# Nanobody substitutions against a TRASH domain protein

The target is a TRASH transcription regulator C-terminal archaeal domain-containing protein from Planctomycetota.

Target sequence: MPPQAVAQQQTMTHQPAVASSGGVINHKLCPVMGEPLGSMGDPVPVTVGGETLFVCCRGCVKKVKADPAKYFAIARNE

Starting nanobody, numbered sequentially along the chain: QVQLQESGGGLVQAGGSLRLSCAASGTISSVYYWGWYRQAPGKQREWVAGINYSGRPYYADFVKGRFTISRDNAKNTVFLQMNSLKPEDTAVYYCNRRDPYEDYDSVPWGKGTQVTVSS

All structures and binding effects here are computed, not measured.

## Arginine 98 to leucine

Q: Is changing the nanobody's arginine 98 to leucine likely to hurt the interaction?

A: Yes, it is predicted to hurt badly, so the starting design remains the template, the best design so far. In CDR3, Arg98 packs against the target's Met33 and Met40 and forms a salt bridge with its Glu35. With leucine, no reliable binding pose emerges, which suggests that a shorter, uncharged side chain cannot do both jobs.

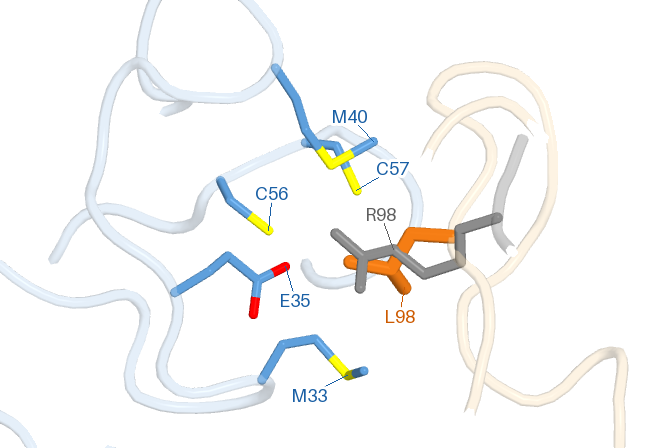
Arginine 98 to leucine, with the old side chain gray, the new one orange, and target residues including Met33, Glu35 and Met40 blue. Only one of the repeated predictions is pictured each time, with dashes for its possible hydrogen bonds; the description keeps to bonds found in a majority of the models.

## Arginine 98 to valine, proline 100 to isoleucine

Q: Would this variant be a stronger or a weaker candidate for binding?

A: Weaker, by prediction. The template's Pro100, also in CDR3, makes a backbone hydrogen bond with the target's Gly59. The variant cannot be placed with confidence; losing Arg98 may be enough to explain that, leaving isoleucine's effect unknown.

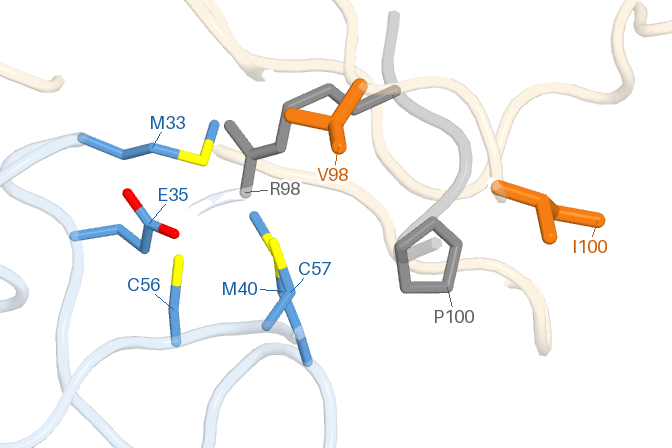
Arginine 98 to valine and proline 100 to isoleucine, with target Met33, Glu35 and Met40.

## Arginine 98 to isoleucine, aspartate 103 to glycine

Q: What happens to binding in this variant?

A: It likely goes down. Asp103 in CDR3 pairs with the target's Lys62, so these substitutions remove the charges behind two salt bridges. The pose becomes uncertain, and their effects cannot be separated.

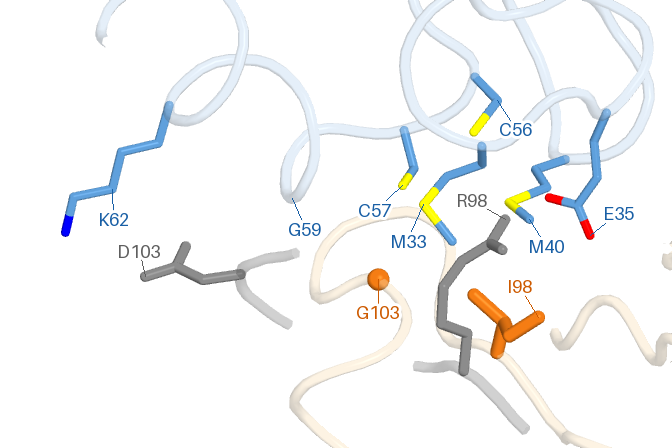
Arginine 98 to isoleucine and aspartate 103 to glycine, with target Glu35 and Lys62.

## Tyrosine 58 to threonine, glutamate 102 to leucine

Q: Tell me whether this variant gains or loses affinity.

A: Neither; predicted affinity is about unchanged, and the template stays. In CDR2, Tyr58 rests against the target's Ser39, which the smaller threonine only grazes. CDR3 position 102 just brushes the target's Gly59 with either side chain. Neither original residue appears essential.

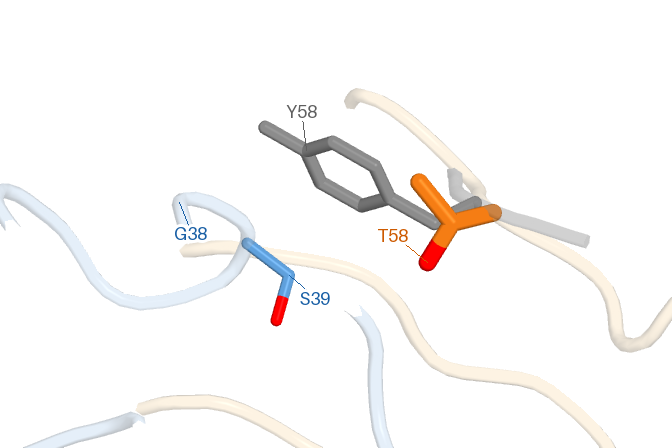
Tyrosine 58 to threonine, with target Gly38 and Ser39.

## Isoleucine 28 to threonine, serine 54 to aspartate

Q: Could you let me know whether these substitutions are likely to hurt the interaction?

A: No, the modelled interaction stays about the same, and neither is kept. Position 28 in CDR1 and position 54 in CDR2 make no lasting target contact before or after, which probably explains their tolerance.

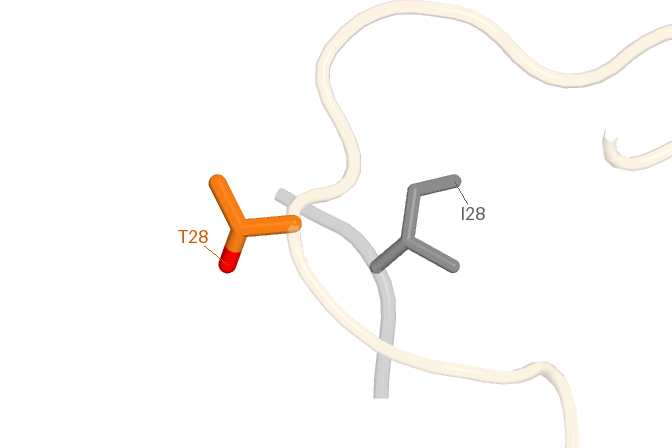
Isoleucine 28 to threonine, with the old binder laid onto the new pose and no target residue close enough to draw.

## Tyrosine 104 to lysine

Q: Would the tyrosine 104 to lysine variant be a stronger or a weaker candidate?

A: Neither; it is predicted to be roughly equivalent and is not adopted. Tyr104 in CDR3 packs against the target's Val32 and Met33 and makes a backbone hydrogen bond with Gly59. Lysine keeps only a faint contact with Gly59, but the binder's Pro100 now meets the target's Met40, perhaps compensating.

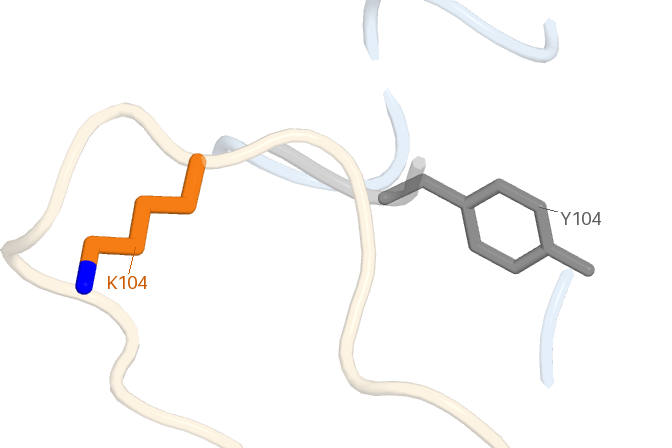
Tyrosine 104 to lysine, with the old binder laid onto the new pose and no target residue close enough to draw.

## Tyrosine 33 to isoleucine, arginine 98 to isoleucine

Q: What happens to binding with both isoleucines?

A: It likely falls sharply. The binder's Tyr33, in CDR1, lies against the target's Met40 and hydrogen-bonds to its backbone. Both residues that grip Met40 are thus replaced by side chains unable to hydrogen-bond, and no dependable pose results.

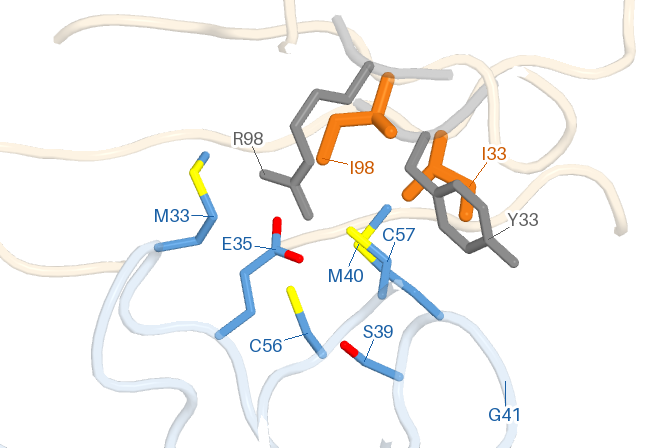
Tyrosine 33 to isoleucine and arginine 98 to isoleucine, laid onto the earlier pose, with target Met33, Glu35 and Met40.

## Tyrosine 33 to phenylalanine, arginine 98 to alanine

Q: Does this variant gain or lose affinity?

A: It loses a great deal of predicted affinity. Phenylalanine keeps the ring that meets the target's Met40, but alanine has neither arginine's reach nor its charge. The pose is again unresolved, so the ring apparently cannot make up for the missing groups.

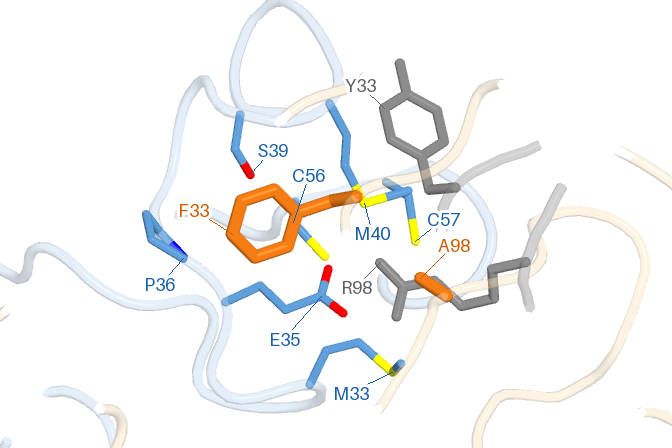
Tyrosine 33 to phenylalanine and arginine 98 to alanine, with target Met33, Glu35 and Met40.

## Arginine 98 to proline, aspartate 103 to glutamate

Q: Is this pair likely to hurt the interaction?

A: Yes, it likely hurts. Glutamate preserves the charge that pairs with the target's Lys62, whereas proline cannot pair with its Glu35 and restricts the backbone. Proline is the likelier cause, though with no trustworthy pose that remains an inference.

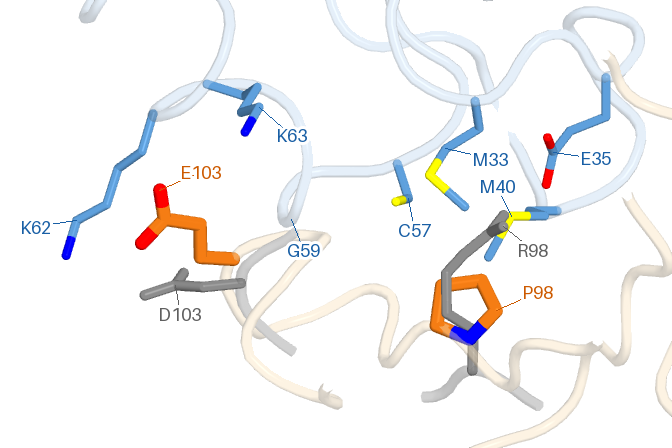
Arginine 98 to proline and aspartate 103 to glutamate, with target Glu35 and Lys62.

## Tyrosine 33 to glutamate, aspartate 105 to tyrosine

Q: Would this variant be a stronger or a weaker candidate?

A: Much weaker, by prediction. Glutamate replaces the ring against the target's Met40 with a charge, while tyrosine removes the acid in CDR3 that pairs with its Lys63. Even with Arg98 present, the binder finds no convincing pose; either substitution could be responsible.

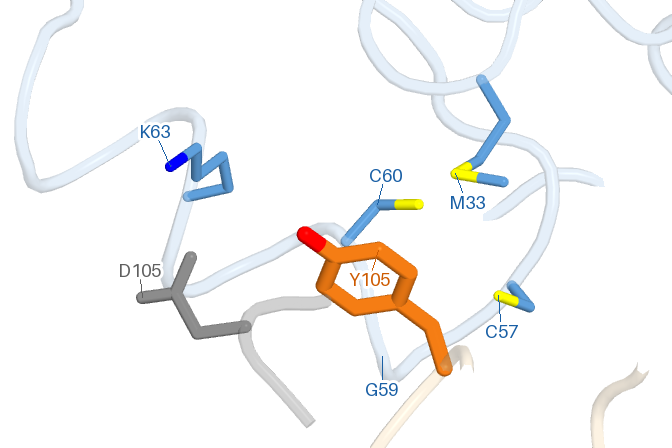
Aspartate 105 to tyrosine, laid onto the earlier pose, with target Met33, Gly59 and Lys63.

## Tyrosine 33 to phenylalanine, asparagine 52 to alanine

Q: What happens to binding in this variant?

A: It likely goes down. Phe33 still packs against the target's Met40 but, lacking a hydroxyl, loses the hydrogen bond to its backbone. In CDR2, alanine gives up Asn52's slight contact with the target's Ser39. The hydroxyl plausibly matters more, although it is not tested alone.

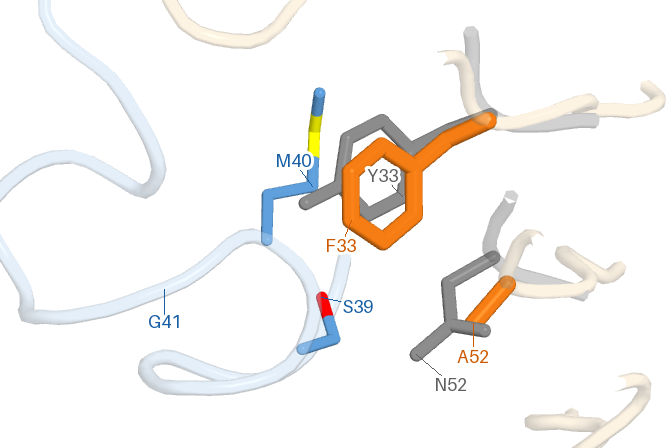
Tyrosine 33 to phenylalanine and asparagine 52 to alanine, with target Ser39 and Met40.

## Aspartate 99 to asparagine, proline 100 to glutamine

Q: Tell me whether this variant gains or loses affinity.

A: It gains predicted affinity and becomes the template. In CDR3, Asp99 has no stable contact, while Asn99 lightly touches the target's Met40. Gln100 keeps the backbone hydrogen bond with the target's Gly59 and adds one with Arg58, and the binder's Asp103 now packs against Lys62. Replacing proline frees a backbone NH and loosens the loop, which may help, but the credit belongs to the pair.

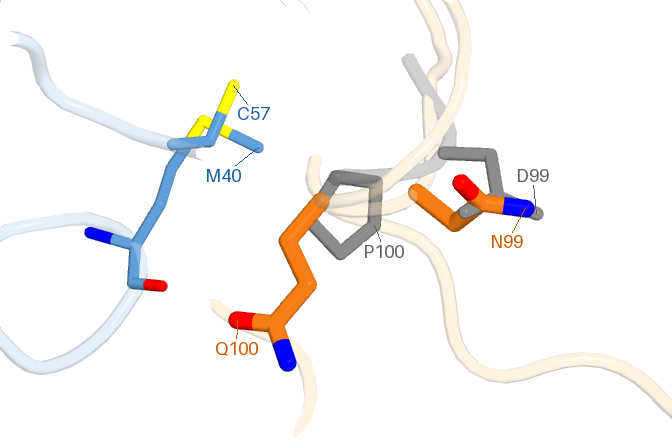
Aspartate 99 to asparagine and proline 100 to glutamine, with target Met40 and Cys57.

## Arginine 98 to methionine, glutamine 100 to isoleucine

Q: Are these substitutions likely to hurt the interaction?

A: Yes, severely, according to the prediction, so the template stays. Met98 keeps Arg98's contact with the target's Met40 but not Met33. Ile100 also packs against Met40, without the backbone bonds to Arg58 and Gly59. The binder's Tyr33 picks up the target's Ser39, but Tyr101 leaves Arg58 and Asp103 leaves Lys62. CDR3 seems to lose much of its hold on the target's helical region.

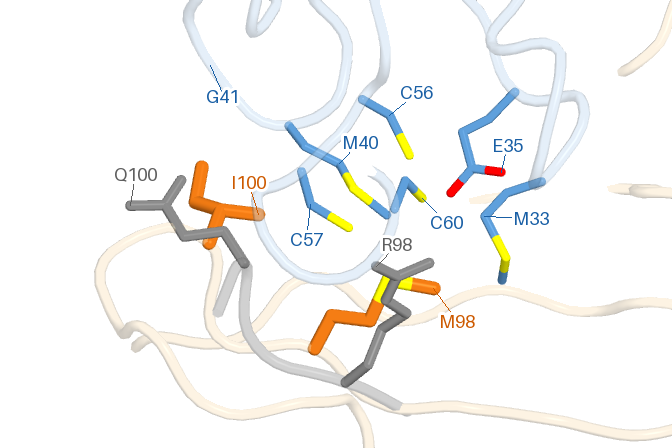
Arginine 98 to methionine and glutamine 100 to isoleucine, with target Met33, Glu35 and Met40.

## Tyrosine 104 to isoleucine

Q: Would the tyrosine 104 to isoleucine variant be a stronger or a weaker candidate?

A: Stronger, by prediction, and it becomes the template. Isoleucine retains this template's packing against the target's Met33 and Lys63 and the backbone bond with Gly59. It drops Val32, and the binder's Asp103 stops packing against Lys62. These contacts do not explain the gain. A compact hydrophobic side chain may simply fit better at a position that also tolerates lysine.

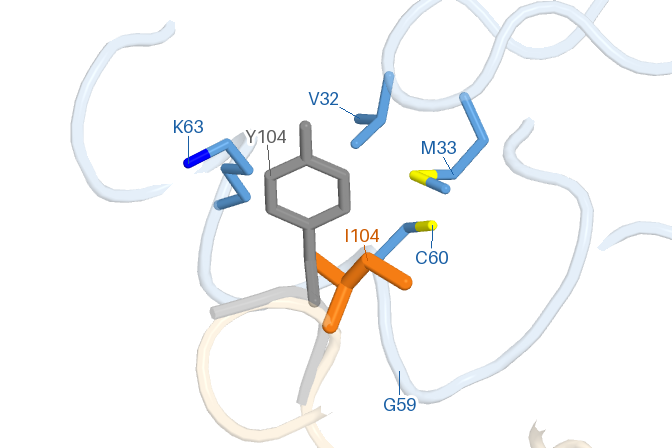
Tyrosine 104 to isoleucine, with target Val32, Met33, Gly59 and Lys63.

## Tyrosine 32 to lysine, arginine 98 to tyrosine

Q: What happens to binding in this variant?

A: It likely drops steeply, and the template is retained. CDR1 position 32 has no consistent target contact either way. Tyr98 still packs against the target's Met33 and Met40 but cannot form the salt bridge with Glu35, and the binder's Gln100 and Ile104 lose their backbone bonds with Gly59. Packing alone seems insufficient at position 98.

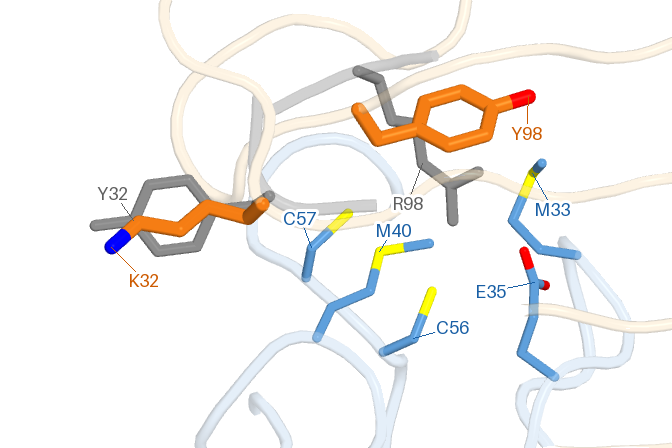
Tyrosine 32 to lysine and arginine 98 to tyrosine, with target Met33, Glu35 and Met40.

## Isoleucine 28 to threonine, tyrosine 58 to tryptophan

Q: Does this variant gain or lose affinity?

A: It gains predicted affinity, and both substitutions are kept. Position 28 still makes no lasting contact. Trp58 covers the target's Pro36 and Ser39, as this template's Tyr58 does, but with a broader ring. The binder's Tyr32 now packs against the target's Met40, and Gln100 trades its bond with Gly59 for one to Met40's backbone. Tryptophan is the likelier contributor, though it is not isolated, and threonine's earlier showing suggests that size alone is not the explanation.

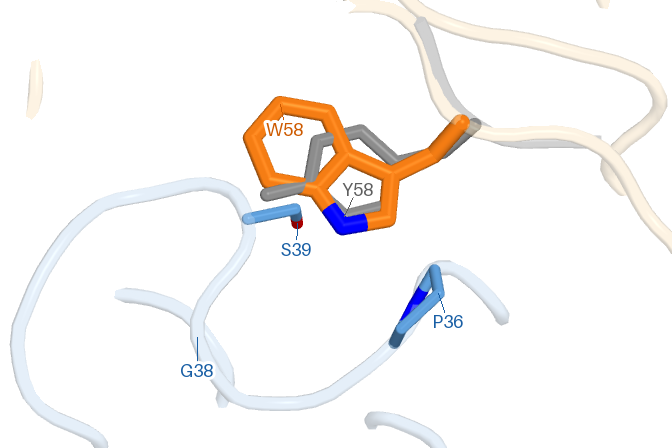
Tyrosine 58 to tryptophan, with target Pro36, Gly38 and Ser39.

## What the target wants from a binder

The best design carries Thr28, Trp58, Asn99, Gln100 and Ile104. It has a confidently modelled interface and is predicted to bind far better than the start.

Final sequence: QVQLQESGGGLVQAGGSLRLSCAASGTTSSVYYWGWYRQAPGKQREWVAGINYSGRPWYADFVKGRFTISRDNAKNTVFLQMNSLKPEDTAVYYCNRRNQYEDIDSVPWGKGTQVTVSS

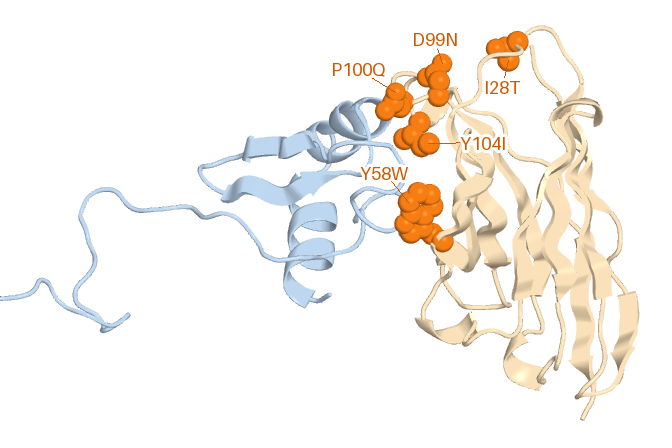
The final complex, with the target pale blue, the binder pale orange, and side chains that differ from the start as orange spheres.

The predictions favor a binder that wraps the target's loop residues Met33, Glu35 and Met40. Arg98 packs against both methionines and pairs with the glutamate, and every variant replacing it fares worse. Tyr33 also appears worth keeping against Met40, although it is only ever changed alongside another residue. The untested framework aromatics Tyr37, Trp47 and Trp109 cover the target from Met33 to Pro36, and the best design extends that cover to Ser39 with Trp58.

Toward the target's helical region, the predictions favor glutamine at binder position 100, together with Asn99, and a compact hydrophobic residue at 104, with backbone bonds to the target's Arg58 and Gly59. The binder's Tyr101 rests against Arg58, while Asp103 and Asp105 complement Lys62 and Lys63. Binder positions 28, 54 and 102 seem tolerant. The changes to avoid are those that trade away Arg98's charge, Tyr33's ring or hydroxyl and, less certainly, the acids facing the two lysines.